The target is cAMP receptor protein.

Target sequence: MSQNDLIAKLKRGRFFSNMDPADLEEVAKICREVEIPQRTVIFEEYDRAKEVYIILSGQVSLAICEPKQSCRQIAIVGEGELVGWSALLGRTRLSDTASTLTPVKALVFEGNELSKFCTDHPTFGFEFMRRAASALALRLSGTRLQLLEMCGSRLPLSGDQIESD

Starting minibinder sequence: SEEEKRRKAREFFEALIRILHDEERELQRRVADGDFEDISEIEFDVDEMMPELREEMIRHGLIDPN

Backbone model:
């Protein structure tokens, strides 16, 4: 796969669009594209976090299975979304289990290499982190709304205490 | 120095991700415990987060304030 192909795919997403071309050339050297069949566990909750994935196509289920050993799906994520971001923290454990619902194509980084790249290229690193934090915050807000809707459907309508937001 | 700037950028980078990790774990704990009354109170405020991170990067000379 050519470097130009990886750079083009990186630029399609929000995490690397409009970045300095020199930085894009360098970050592409630590990036690879993978194809993952459907119904494949990508990583499990509490595994050591090693890799960060940016989804190019397909759908990934995020679930919490511990401590009860039965899984509860908390989100379905797709194109343009990031999974496994805990790998950027070094020496951390994953907070959810990720598995494919469809065939998935993704861009993959070794978490330590991407973290080091961000440290070595501070302007790039700040902007990437800003975009990652914004994306993750939006995902967290959406998950909260989704869970609130589930609670509303299970609660009696004496829920005059339920906000109209 | 450039080495000091890189070290501080990594520290802020790790701190930001750790905050997001902790917020996600807290939400998951509340779901597991059936504690849904305070879900709105654990909302992550991206705007508050980003200004503080940006100011810290400027203070350490990692980005231009303009």
């Amino acid at each position: 796969m050519s470097q130009n192909d990886l750079i083009a795919k990186l630029k399609r997403g929000r995490f690397f669009s409009n970045m300095d071309p020199a930085d894009l050339e360098e970050v592409a050297k630590i990036c690879r594209e993978v194809e993952i069949p459907q119904r494949t566990v990508i990583f499990e909750e509490y595994d050591r976090a090693k890799e960060v994935y940016i989804i190019l196509s397909g759908q990934v289920s995020l679930a919490i299975c511990e401590p009860k050993q039965s899984c509860r799906q908390i989100a379905i994520v797709g194109e343009g979304e990031l999974v496994g971001w805990s790998a950027l923290l070094g020496r951390t454990r994953l907070s959810d289990t990720a598995s494919t619902l469809t065939p998935v194509k993704a861009l993959v980084f070794e978490g330590n290499e991407l973290s080091k790249f961000c440290t070595d290229h501070p302007t790039f690193g700040f902007e990437f982190m800003r975009r990652a934090a914004s994306a993750l915050a939006l995902r967290l807000s959406g998950t909260r709304l989704q869970l609130l809707e589930m609670c509303g459907s299970r609660l009696p309508l004496s829920g005059d205490q339920i906000e109209s937001d | 120095s450039e080495e000091e700037k890189r070290r501080k950028a990594r520290e802020f980078f790790e701190a930001l991700i750790r905050i997001l990790h902790d917020e996600e774990r807290e939400l998951q704990r509340r779901v597991a415990d059936g504690d849904f009354e305070d879900i709105s109170e654990i909302e992550f405020d991206v705007d508050e987060m980003m200004p503080e991170l940006r100011e810290e990067m400027i203070r350490h000379g990692l980005i231009d304030p303009n």

All structures and binding effects described here are computed predictions, not measurements.

## I17A

The first mutant shortens Ile17, in the binder's first helix, to alanine. The starting design cannot be placed reliably on the target, so the isoleucine's contacts are unknown. Predicted affinity rises sharply. Ala17 rests against target Leu89, suggesting that a small side chain lets the helix approach where a branched one would crowd it. This mutant becomes the parent, the best design so far and the basis for comparison.

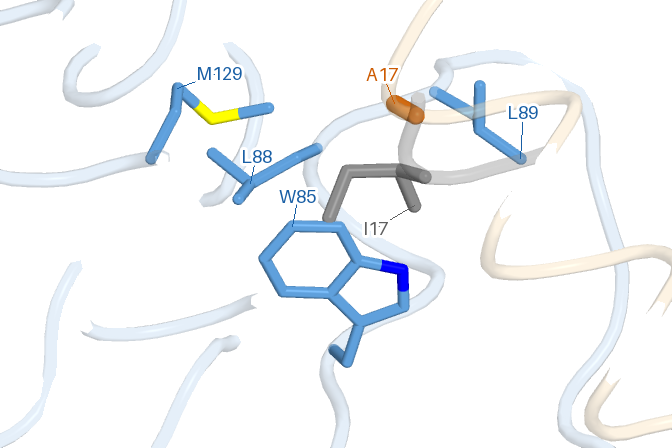
I17A with target Trp85, Leu88, Leu89 and Met129, showing the old side chain in gray, the new in orange and target residues in blue. Here and below, any dashes link polar atoms that lie close in one sampled model; the text counts only contacts that most of the models share.

## R6E

Arg6, early in the binder's first helix, lies against target Thr119, and R6E reverses its charge. The predicted effect is strongly negative. Glu6 sits near target Asp120, and the two acids probably repel. Farther along, binder Glu24 gains a hydrogen bond to target Ser95, while binder Gln28 loses one to target Asp96. The parent keeps arginine.

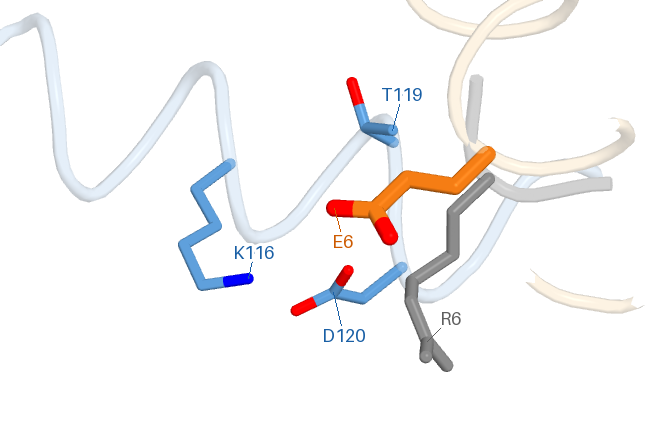
R6E beside target Lys116, Thr119 and Asp120.

## F13L

Leucine replaces Phe13, whose ring reaches from the binder's first helix to target Cys118, Thr119, Gly125, Phe126 and Met129. The substitution is predicted to weaken binding greatly, and it is dropped. The mutant has no dependable bound model, so its contacts cannot be read. Leucine is hydrophobic too, but it may be unable to fill a site suited to a broad, flat ring.

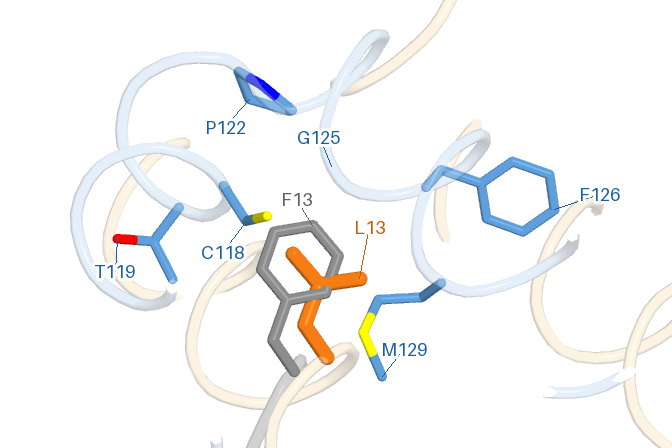
F13L among target Cys118, Thr119, Pro122, Gly125, Phe126 and Met129.

## L20P

This mutant puts proline in the binder's first helix in place of Leu20, which touches target Trp85, Ala133 and Leu136. It is expected to hurt badly, so leucine stays. The binder's placement becomes uncertain. Proline lacks the amide hydrogen needed for helical hydrogen bonding, so it likely distorts the helix as well as removing a hydrophobic contact.

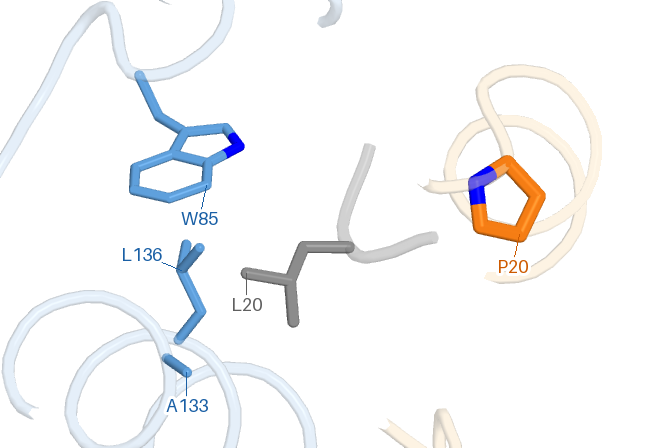
L20P laid onto the parent's pose, with target Trp85, Ala133 and Leu136.

## L27F

Leu27, later in the same binder helix, meets target Leu140 and Thr143. Exchanging it for phenylalanine is predicted to stabilize the complex. The ring keeps both contacts and also reaches target Arg144, probably burying more surface along this target helix. L27F joins I17A in the parent.

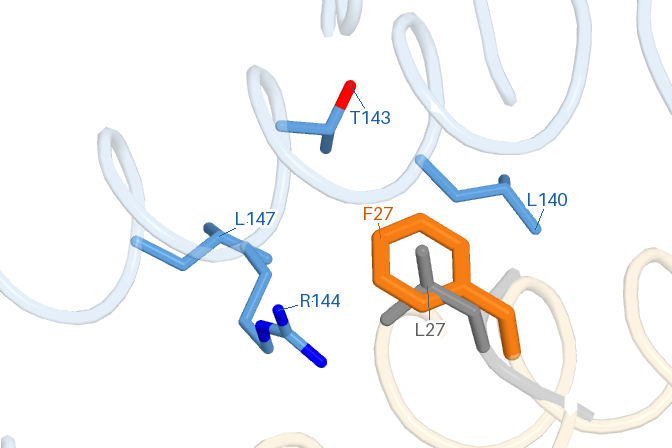
L27F with target Leu140, Thr143, Arg144 and Leu147.

## V46A

V46A trims a binder loop residue that sits against target Ala133 and Ser134. Predicted affinity falls. Ala46 still touches Ala133 but no longer reaches Ser134, which suggests that valine's branches help close the gap to these small target residues. Valine is retained.

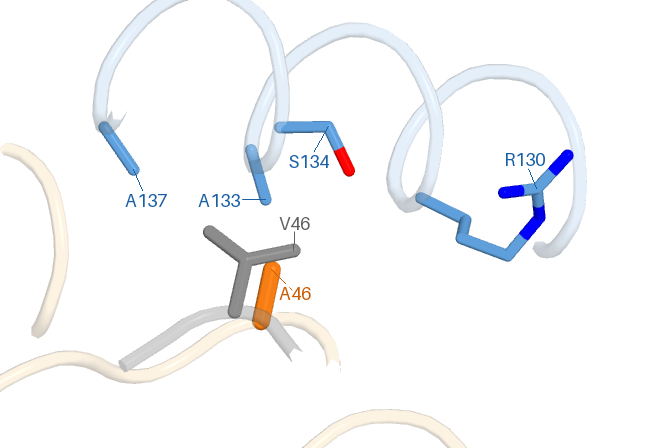
V46A near target Arg130, Ala133, Ser134 and Ala137.

## F13M

Methionine replaces binder Phe13, which in the current parent contacts target Cys118, Thr119, Pro122, Gly125, Phe126 and Met129. The substitution is predicted to destabilize the complex severely. Met13 keeps only Thr119, Gly125 and Phe126, although elsewhere binder Ile42 gains a backbone hydrogen bond with target Arg144. Taken with F13L, this implies that the site needs the ring's size and shape as well as its hydrophobicity. Phe13 remains.

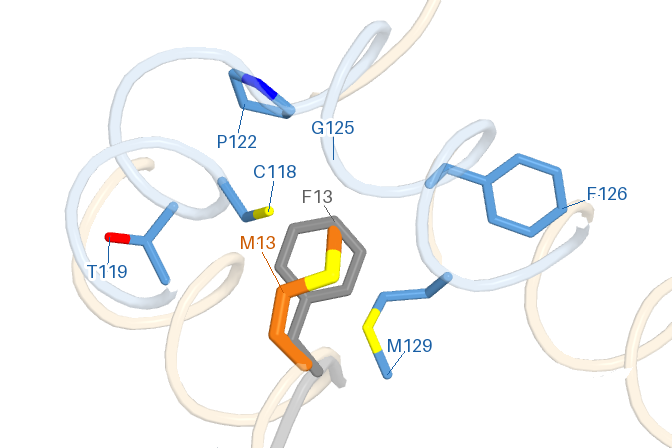
F13M among target Cys118, Thr119, Pro122, Gly125, Phe126 and Met129.

## R6K

Binder Arg6 now touches target Thr119 and forms a salt bridge with target Asp120. With lysine in its place, predicted affinity is essentially unchanged. Lys6 keeps the salt bridge and gives up the Thr119 contact. Alongside R6E, this suggests that positive charge matters more here than arginine's particular shape. The parent stays as it is.

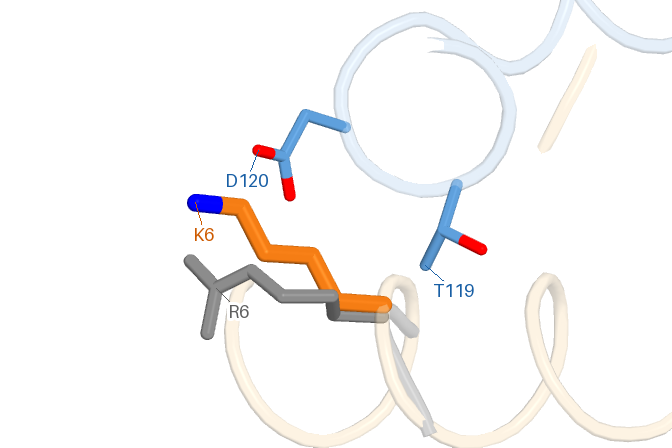
R6K beside target Thr119 and Asp120.

## L62F

Leu62, in a loop near the binder's C-terminus, only grazes target Pro122 and Thr123. Enlarging it to phenylalanine has a large negative predicted effect, and the substitution is set aside. No reliable binding arrangement emerges. Leucine's marginal contacts do not explain so great a loss, though the ring might disturb the binder's own packing.

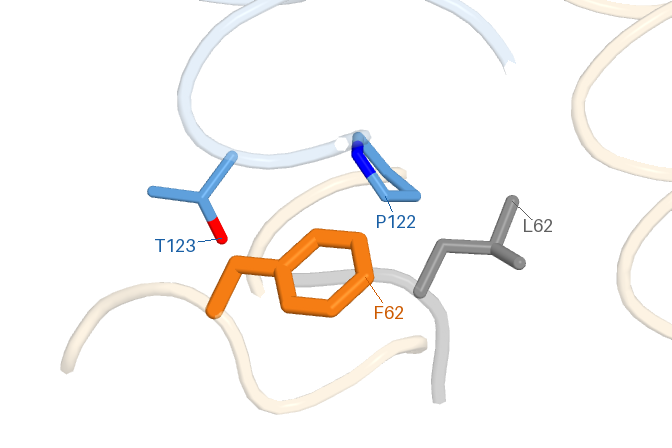
L62F laid onto the parent's pose, with target Pro122 and Thr123.

## L53Q

Glutamine takes the place of Leu53, which leans on target Phe126 from the binder's third helix. Predicted affinity falls steeply. The mutant cannot be positioned with confidence, but a polar amide is plausibly a poorer partner for the aromatic ring and costly to bury without hydrogen bonds. The parent keeps Leu53.

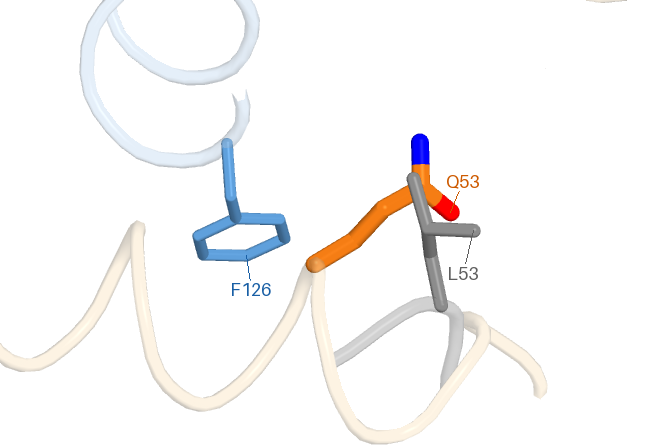
L53Q laid onto the parent's pose, with target Phe126.

## I63W

I63W introduces tryptophan at a binder loop position where isoleucine contacts target Pro122 and Thr123. It is expected to hurt greatly and is not carried forward. Where this mutant would sit is unclear. The bulky indole may simply not fit the space that isoleucine occupies.

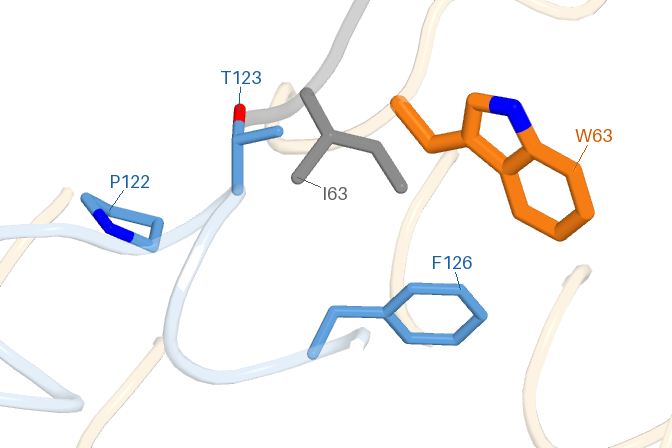
I63W near target Pro122, Thr123 and Phe126.

## I42F

Binder loop residue Ile42 makes only glancing contact with target Arg144. Phenylalanine at this position is predicted to strengthen binding. Phe42 settles against target Leu140. In addition, binder Ser40 gains a backbone hydrogen bond with target Arg144 and a contact with target Leu148, and binder Val46 reaches target Ala137. The ring seems to seat this whole stretch more closely on the target helix. The parent is now I17A/L27F/I42F.

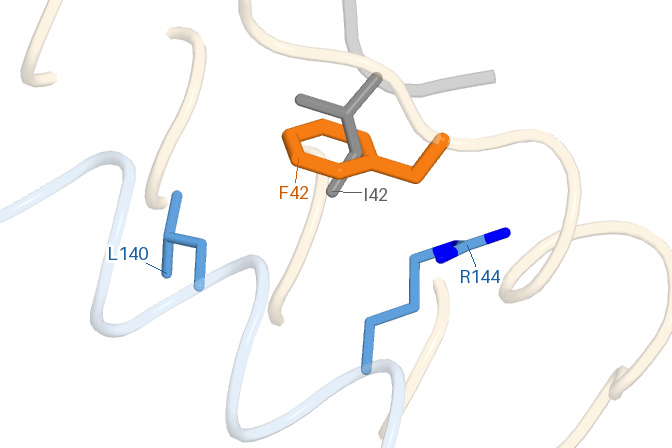
I42F with target Leu140 and Arg144.

## S40E

Glutamate replaces Ser40, the residue in the binder's second helix that touches target Leu148 and has a backbone hydrogen bond with target Arg144. The predicted effect is negative. Glu40 loses both interactions and merely brushes Arg144, forming no salt bridge, while binder Glu24 loses its hydrogen bond to target Trp85. The longer side chain may prevent the close approach that serine allows. Ser40 is kept.

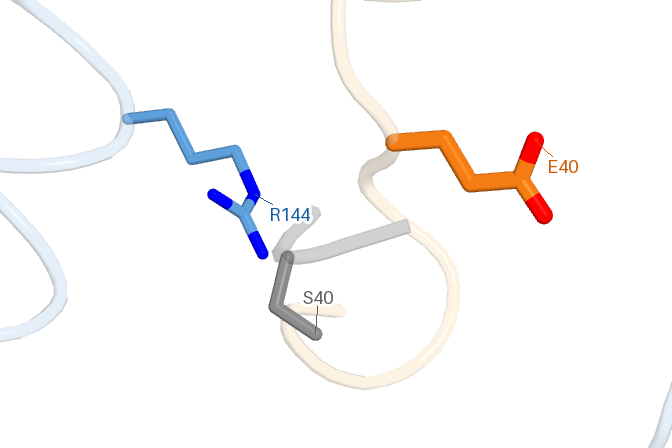
S40E with target Arg144, the parent binder laid onto the mutant's pose.

## E24K

Glu24, in the binder's first helix, packs against target Trp85 and Leu136, hydrogen-bonds to Trp85 and forms a salt bridge with target Arg139. It also lies near the like charge of target Asp96. Switching it to lysine is predicted to weaken binding. Lys24 pairs with Asp96, hydrogen-bonds to target Ser95 and still touches Leu136, but the links to Trp85 and Arg139 disappear. Those appear to be worth more than the new ones, and glutamate stays.

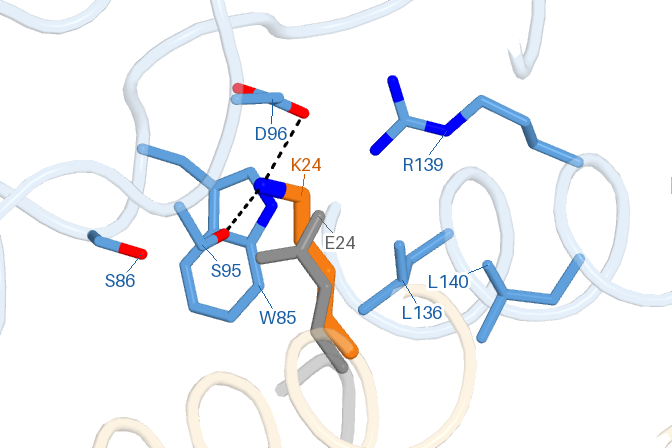
E24K among target Trp85, Ser95, Asp96, Leu136 and Arg139.

## M57Y

This mutant swaps Met57, which meets target Phe126 from the binder's third helix, for tyrosine. It is predicted to destabilize the complex greatly, leaving the parent unchanged. There is no trustworthy model of the new contacts. Flexible methionine can mold itself around Phe126, whereas a rigid ring with a polar hydroxyl may crowd it.

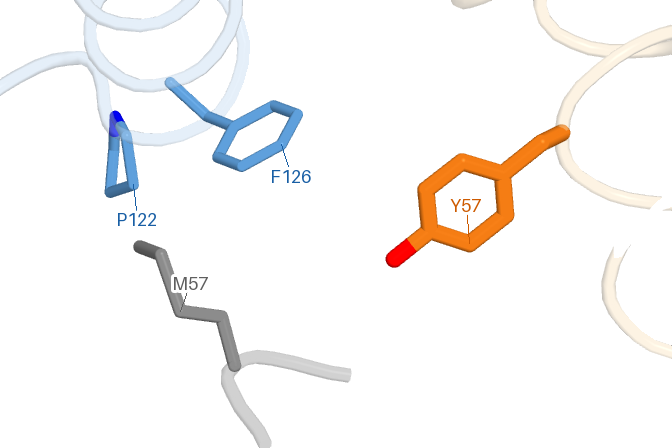
M57Y laid onto the parent's pose, with target Pro122 and Phe126.

## L16A

Leu16, in the binder's first helix, lies against target Met129. Cutting it back to alanine is expected to hurt. Ala16 still touches Met129, but its neighbors shift. Binder Phe13 trades target Pro122 and Gly125 for Leu88 and Ser115, binder Leu20 picks up Met129, and binder Arg6 loses its salt bridge with target Asp120. Leucine's bulk probably holds the helix in position, and the parent retains it.

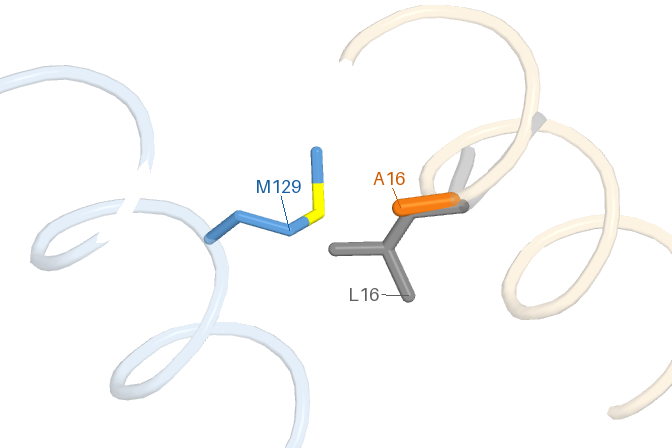
L16A beside target Met129.

## M50A

M50A removes most of a side chain in the binder's third helix that contacts target Phe126 and Arg130. Predicted affinity falls a long way, so methionine stays. The mutant finds no well-defined position on the target. Alanine is likely too short to cover those residues and may leave a cavity.

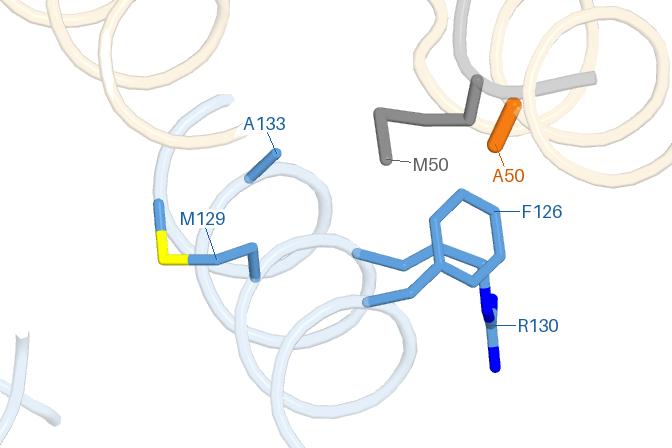
M50A with target Phe126, Met129, Arg130 and Ala133.

## The resulting design

The best design overall is I17A/L27F/I42F, which is predicted to bind far more strongly than the start and has a confidently modelled interface.

Final sequence: SEEEKRRKAREFFEALARILHDEEREFQRRVADGDFEDISEFEFDVDEMMPELREEMIRHGLIDPN

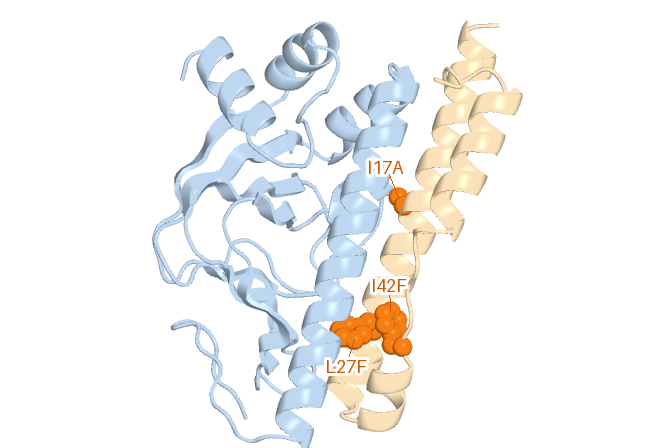
The whole final complex, with the target in pale blue, the binder in pale orange and the I17A/L27F/I42F side chains as orange spheres.

The predictions favor a largely hydrophobic binder face with side chains sized to each site. On the first helix, that means an aromatic ring at 13, a small residue at 17 against target Leu89, and leucines at 16 and 20. Phenylalanines at 27 and 42 both cover target Leu140, with serine at 40 and valine at 46 fitting along the same target helix. Binder Met50, Leu53, Met57 and Ile63 gather around target Phe126.

Among the charged positions, the predictions favor a positive residue at binder position 6, facing target Asp120, and glutamate at 24, engaging target Trp85 and Arg139. They argue against reversing either charge, placing proline at 20 or glutamate at 40, replacing the ring at 13 with leucine or methionine, trimming 16, 46 or 50 to alanine, making 53 polar, or adding aromatic bulk at 57, 62 or 63.